# Substitutions in a minibinder against bacterial FAD synthase

The target is bacterial FAD synthase.

Target sequence: MPKSIVTIGAFDGVHRGHQALMREIVQRGRLLNIPTVVYTFDPPPRAYFQNAHMLSSIHEKVRRLQALGLDHCIVAKFNEKYLKQTACQFMDELQQLNPVEIVVGKDFRFGKDRSGDVTLLKECFKVRIIEPIICSNGKVISSTRIRELVSRGENRQAFSLLGWPV

Starting binder sequence: MDFSPLLNLLKKKRITGVRLSPDGKDLIVTFSNEYGPVEVYFRRGRDEEFLRSLRAKLERQVGNPDVEKMLEVIDEFERRARQ

Here is the predicted structure of the unmutated complex.
Amino acid sequence: MPKSIVTIGAFDGVHRGHQALMREIVQRGRLLNIPTVVYTFDPPPRAYFQNAHMLSSIHEKVRRLQALGLDHCIVAKFNEKYLKQTACQFMDELQQLNPVEIVVGKDFRFGKDRSGDVTLLKECFKVRIIEPIICSNGKVISSTRIRELVSRGENRQAFSLLGWPV
Amino acid sequence: MDFSPLLNLLKKKRITGVRLSPDGKDLIVTFSNEYGPVEVYFRRGRDEEFLRSLRAKLERQVGNPDVEKMLEVIDEFERRARQ
Repeated sequence: MPKSIVTIGAFDGVHRGHQALMREIVQRGRLLNIPTVVYTFDPPPRAYFQNAHMLSSIHEKVRRLQALGLDHCIVAKFNEKYLKQTACQFMDELQQLNPVEIVVGKDFRFGKDRSGDVTLLKECFKVRIIEPIICSNGKVISSTRIRELVSRGENRQAFSLLGWPV
Repeated sequence: MDFSPLLNLLKKKRITGVRLSPDGKDLIVTFSNEYGPVEVYFRRGRDEEFLRSLRAKLERQVGNPDVEKMLEVIDEFERRARQ
């Protein structure tokens, strides 16, 4: 069965921290001769639950990920039906991709009522934890930080962290 | 790389839609899922094995109007690739 390297996340905006991660994943996929798969969500969970401003449309997000060299993009529609999926059902979906490695953030949660976490994921998969990327001023690059900058009209700073037009 | 990790989706899931992205550069394939649809984006030059298998699966169902519309979208996607 064809193998994959799978990364999972919201990746809203595909900011410079995401870009560093994706470049490393693409390089690893090329070294191992294994295709890379991004599993993401539309809308991002924070936009769904918190009305957070999206840093990119789903189409822009996919285009940015493709430009970084990711082989495949899978988009789950994040809605009321999706929220009923159990952690085990989500893990069954991932099994269909035959992942040799799953790459996620340390706080990744999944499944109904956020019942799944990285510990559960490790029961069935080899998991690698994403380390946050710290910019030159010592702060973590995050979509939340970038949204805050955009909301205050600080577009030059937002662009410096995002790496794409706002 | 010729092998697609996405072939299991074709084997196990029903295809409910095929469309072009707004800029026409990606083929978007929608798979049914009990818990909401999942969309897979294909950019030209990537995963040609999946595209061949997708077309072959749909072509065995020619005569269904929804399937014929999906095949027309794939035809248009491939036509744009030759430009």

All complexes here were modelled, so both the structures and the binding outcomes are predictions rather than measurements.

## Trial 1: K13→S and V40→R

With K13→S and V40→R in the binder, computed binding went down sharply. The loop residue K13 had formed a salt bridge with target E93, which the short, neutral serine did not replace. In the third strand, V40 had grazed target C73 and I74, while arginine only brushed C73. Either substitution could have been responsible, and the starting sequence remained the working design.

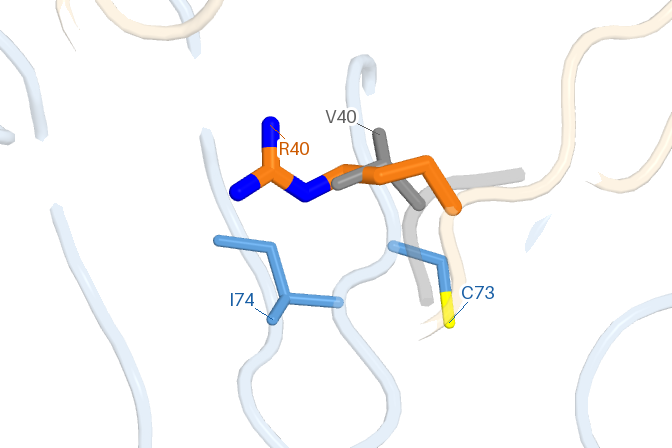
V40→R beside target C73 and I74, with the old side chain gray, the new one orange and target residues blue. In every panel, a dashed line is a polar contact in that particular model; a bond that most other predictions lack is treated as absent in the text.

## Trial 2: K12→P and R43→Y

The pair K12→P and R43→Y ranked about level with the working design. Proline in the first helix kept only a trace of the lysine's contact with target Q96. In the third strand, tyrosine gave up the arginine's hydrogen bond to target Q66 but lay against V62, Q66 and D71. Gains and losses may have cancelled, and neither substitution was kept.

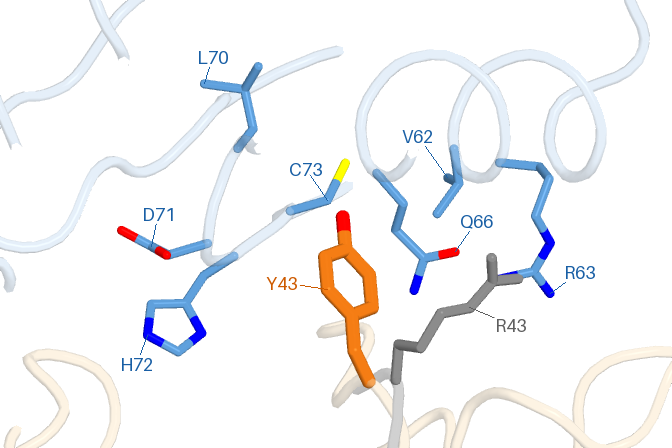
R43→Y among target V62, Q66, D71 and their neighbours.

## Trial 3: P37→V

P37→V left computed binding essentially unchanged and was set aside. Like proline, valine at this third-strand position rested against target K77 and hydrogen-bonded to its backbone. Binder V38 gained contact with target I74 and A76, and binder N33 a backbone hydrogen bond to target K81, but binder Y35 lost its backbone bond to target Y82.

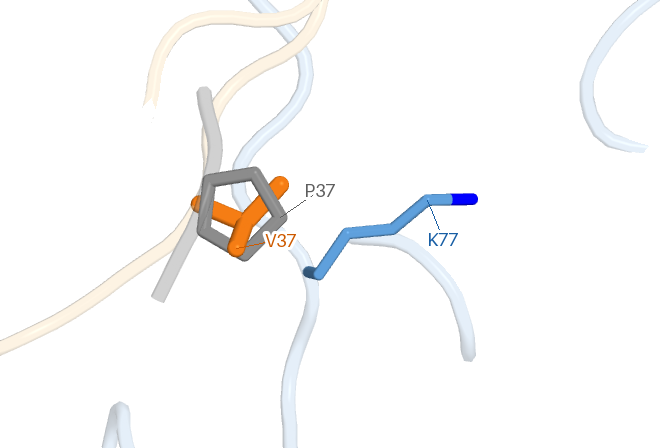
P37→V next to target K77.

## Trial 4: Y41→K and R46→Y

The design carrying Y41→K and R46→Y was expected to be a much weaker binder. Y41, in the third strand, had covered target V62 and V75. Lysine kept V62 and the backbone bond to target C73 but lost V75. In the following loop, tyrosine replaced none of R46's interactions, a salt bridge to target D71 and hydrogen bonds to the G69 and L70 backbone. Both losses plausibly mattered, and the pair was dropped.

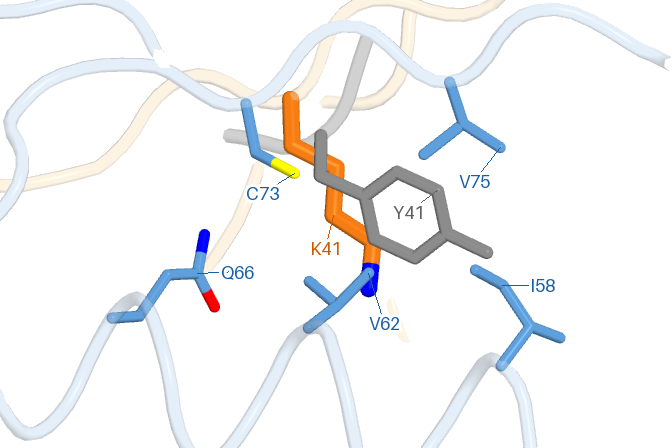
Y41→K near target V62, C73 and V75.

## Trial 5: Y41→L

On its own, Y41→L ranked far lower and was discarded. Leucine, like lysine, held on to target V62 and the C73 backbone while losing V75. Hydrophobic character was apparently not enough, and a broad ring may be needed to span both valines.

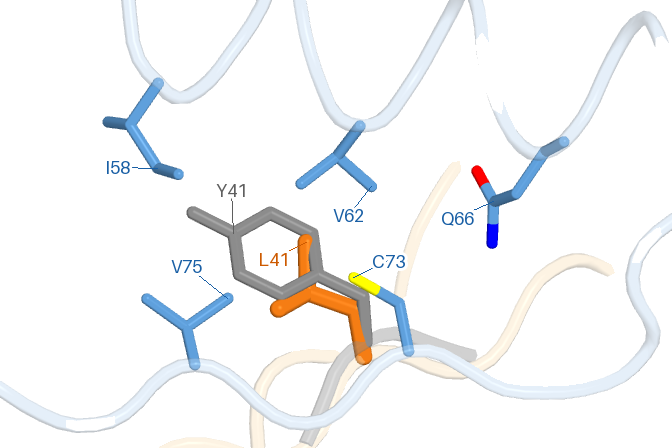
Y41→L near target V62, C73 and V75.

## Trial 6: P37→S

Computed binding went up with P37→S, which joined the working design. Serine preserved the contact and backbone bond with target K77, and binder P5 now reached target L97. The gains at binder V38 and the loss at Y35 matched those seen with valine, which had brought no benefit, so the contacts do not clearly explain the improvement.

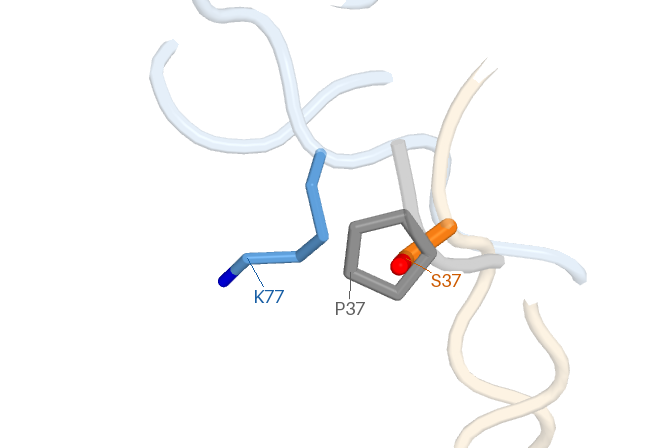
P37→S next to target K77.

## Trial 7: D2→R and S37→A

Combining D2→R with S37→A made no real difference to the ranking, and neither was adopted. Near the binder's N-terminus, arginine lost the aspartate's faint contact with target P35. Alanine kept the backbone bond to target K77 without otherwise resting on it, and binder P5 left target L97. The serine hydroxyl therefore seemed dispensable, at least in this combination.

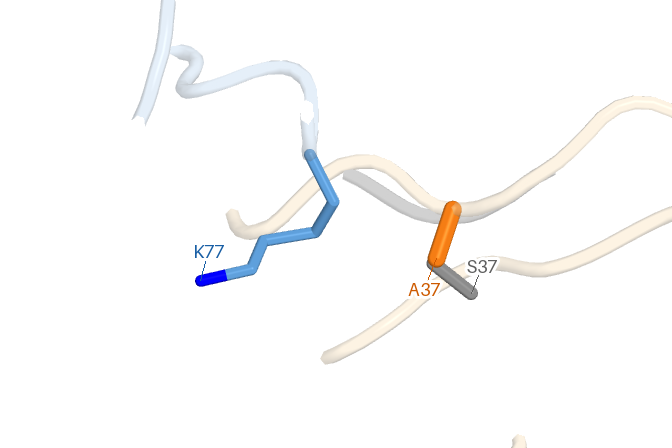
S37→A next to target K77.

## Trial 8: K12→E

After K12→E, computed binding held steady. The lysine had leaned on target Q96, whereas glutamate found no lasting partner. Tolerance of both the charge reversal and the lost contact suggested that this helix position contributed little. The working design kept K12.

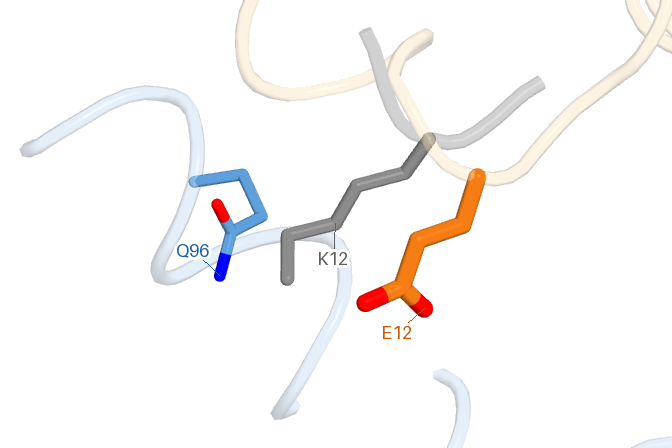
K12→E near target Q96.

## Trial 9: Y35→D and R43→F

Together, Y35→D and R43→F ranked lower and were not carried forward. The loop tyrosine had lain against target Q85 and Q89, hydrogen-bonding to the latter, and the smaller aspartate only skimmed that surface. Phenylalanine lost the arginine's hydrogen bond to target Q66 but spread across V62, L65, Q66 and L70 through C73, with a backbone bond to D71. Binder Y41 also lost its contact and hydrogen bond with target H59. The cost could not be assigned to either substitution.

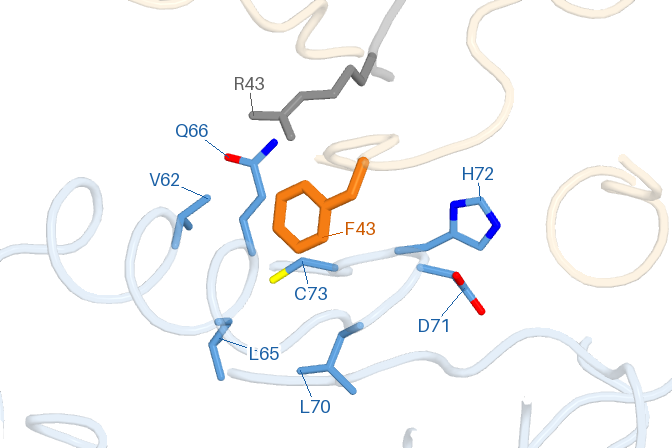
R43→F near target V62, L65, Q66 and L70 through C73, with the old binder superimposed on the new pose.

## Trial 10: D26→N and E39→D

D26→N with E39→D was expected to be a stronger binder, and both entered the working design. In the second strand, asparagine lost the salt bridge to target R63 and the hydrogen bond to Q66. In the third, the shorter aspartate kept its backbone bond to target V75 but lost the salt bridge to K77. Binder R43 moved its hydrogen bond from target Q66 to the D71 backbone. These mostly lost contacts do not account for the gain, though they suggest that neither salt bridge was essential.

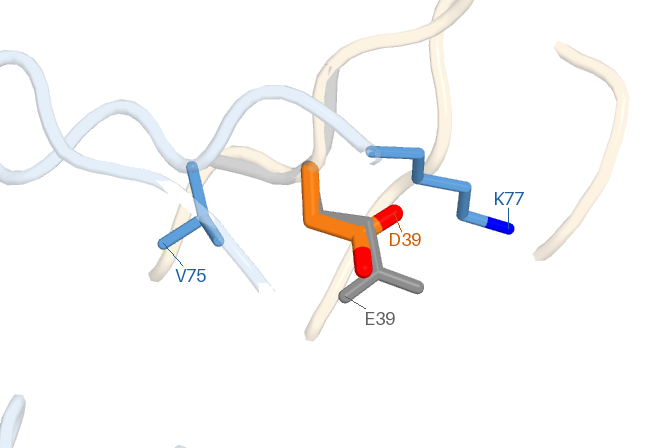
E39→D beside target V75 and K77.

## Trial 11: R43→F and S53→A

Computed binding fell steeply with R43→F and S53→A, so the working design stood. Phenylalanine again covered a wide patch, replacing the arginine's hydrogen bonds to the target L70 and D71 backbone with a backbone-to-backbone bond to D71. Binder Y41 again lost its hydrogen bond to target H59, and binder R44 came near both target D71 and the like-charged R30. Position 53, in the second helix, had no stable target contact as serine or alanine.

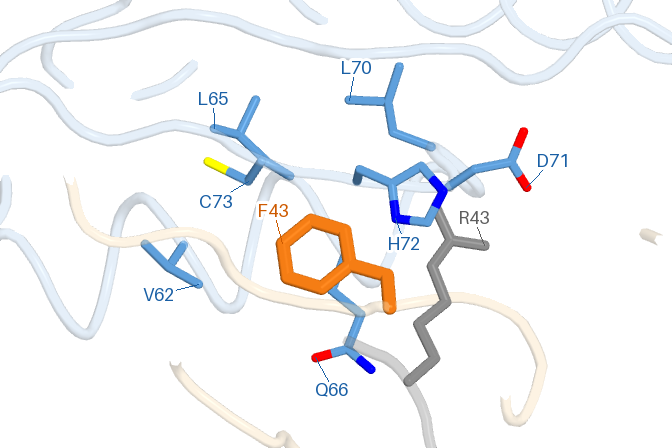
R43→F near target V62, L65, Q66 and L70 through C73, with the earlier binder overlaid on the new pose.

## Trial 12: Y35→N and R43→F

Y35→N alongside R43→F gave what was expected to be a weaker binder, and both were left behind. Asparagine stayed against target Q85 and traded the ring's contact with Q89 for a hydrogen bond. Phenylalanine occupied the same patch as before, and the bond from binder Y41 to target H59 disappeared once more. The paired design left the asparagine's own effect uncertain.

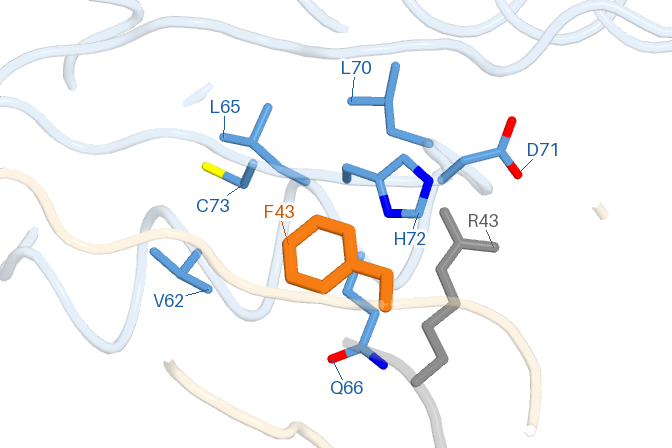
R43→F by target V62, L65, Q66 and L70 through C73, with the old binder aligned to the new pose.

## Trial 13: S37→T and Y41→V

The variant with S37→T and Y41→V ranked far lower and was not retained. Threonine reproduced the serine's interactions with target K77. Valine kept target V62 and the C73 backbone bond but lost V75 and the hydrogen bond to H59. Given the result with leucine alone, removal of the tyrosine was the likelier cause.

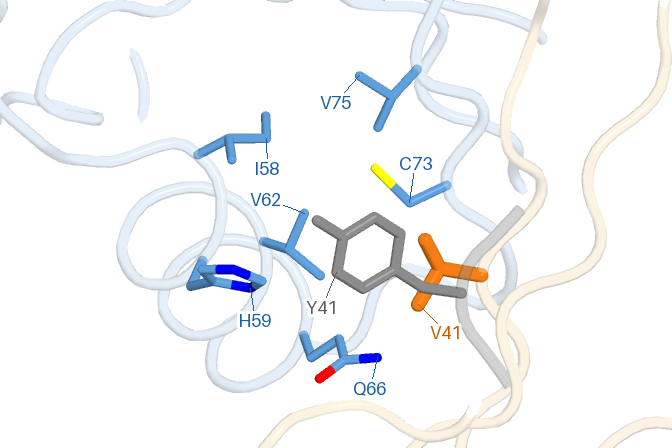
Y41→V near target H59, V62, C73 and V75.

## Trial 14: R43→F

With R43→F alone, computed binding went down, so arginine stayed. The ring touched more of the target, but the arginine's hydrogen bonding to the target backbone was lost, as was the bond from binder Y41 to target H59. Phenylalanine may have shifted the strand unfavorably. Tyrosine had been tolerated here in an earlier pair, so aromatic character alone was probably not the problem. The steeper fall in trial 11 hinted that S53→A carried a cost of its own.

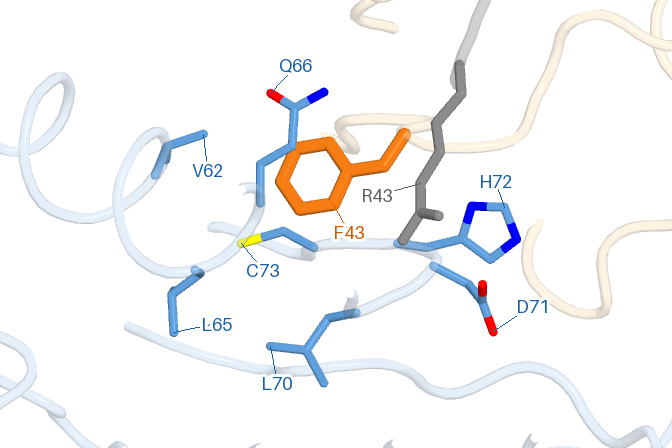
R43→F near target V62, Q66 and L70 through C73, with the previous binder superimposed on the new pose.

## Trial 15: M1→V and G36→A

M1→V plus G36→A ranked higher and became the working design. The N-terminal methionine had touched target D71, while valine just grazed H72. In the third strand, glycine had only brushed target K81, whereas alanine settled against E93. Binder D2 and P5 gained contacts with target P35 and V37 respectively, although binder L9 left target E93, Q96 and L97. The added methyl may have improved the fit, but neither substitution was tested alone.

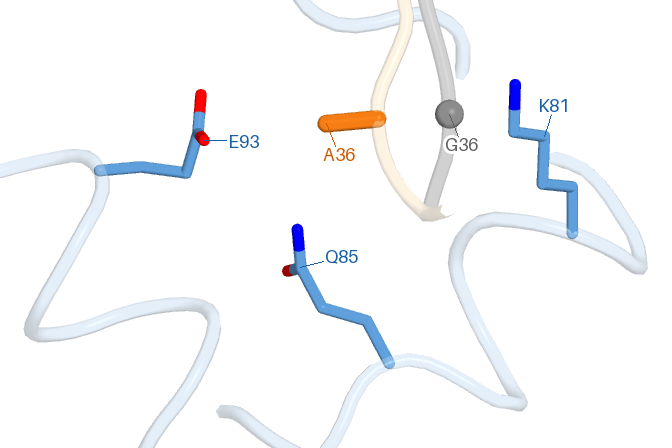
G36→A among target K81, Q85 and E93.

## Trial 16: L6→R

L6→R lowered computed binding and was not kept. In the first helix, arginine maintained the leucine's contact with target H72 and added a hydrogen bond to it. However, binder D2 lost its interactions with target P35 and H72, and binder P5 lost target V37. The longer, charged side chain may have unseated the binder's N-terminal end.

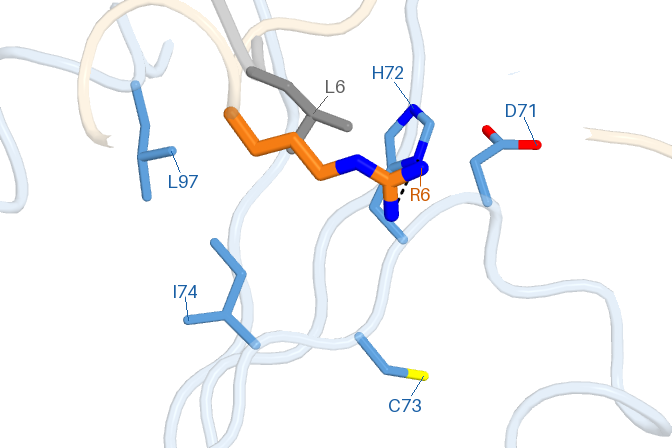
L6→R near target H72, with D71, C73, I74 and L97 also drawn.

## The resulting design

The best design overall came from trial 15 and carried M1→V, D26→N, G36→A, P37→S and E39→D. It ranked far higher than the start, with a confidently predicted interface.

Final binder sequence: VDFSPLLNLLKKKRITGVRLSPDGKNLIVTFSNEYASVDVYFRRGRDEEFLRSLRAKLERQVGNPDVEKMLEVIDEFERRARQ

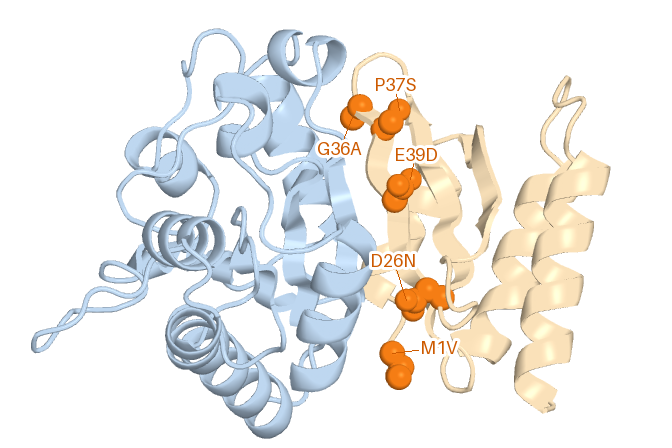
The whole final complex, with the target pale blue, the binder pale orange and side chains that differ from the start as orange spheres.

## What this target wants from a binder

The predictions favor a binder strand that pairs with the target's strand, through backbone bonds from binder positions 37, 39 and 41 to target K77, V75 and C73. The clearest side-chain preference was tyrosine at 41, spanning target V62 and V75 and hydrogen-bonding to H59. Every design with lysine, leucine or valine there ranked far lower.

Along the same strand, the models favor serine over proline at 37 and arginine over phenylalanine at 43, despite the ring's wider contact. In the first helix they prefer leucine to arginine at 6, against target H72, while position 12 was permissive. Alanine at 36, aspartate at 39, asparagine at 26 and valine at 1 were supported only in pairs. Binder K13 facing target E93, Y35 on Q85 and Q89, and R46 near D71 look worth keeping, although they too were changed only in pairs.

Above all, the predictions argue against removing the ring at 41, and against assuming that more contacts or more salt bridges mean a better design.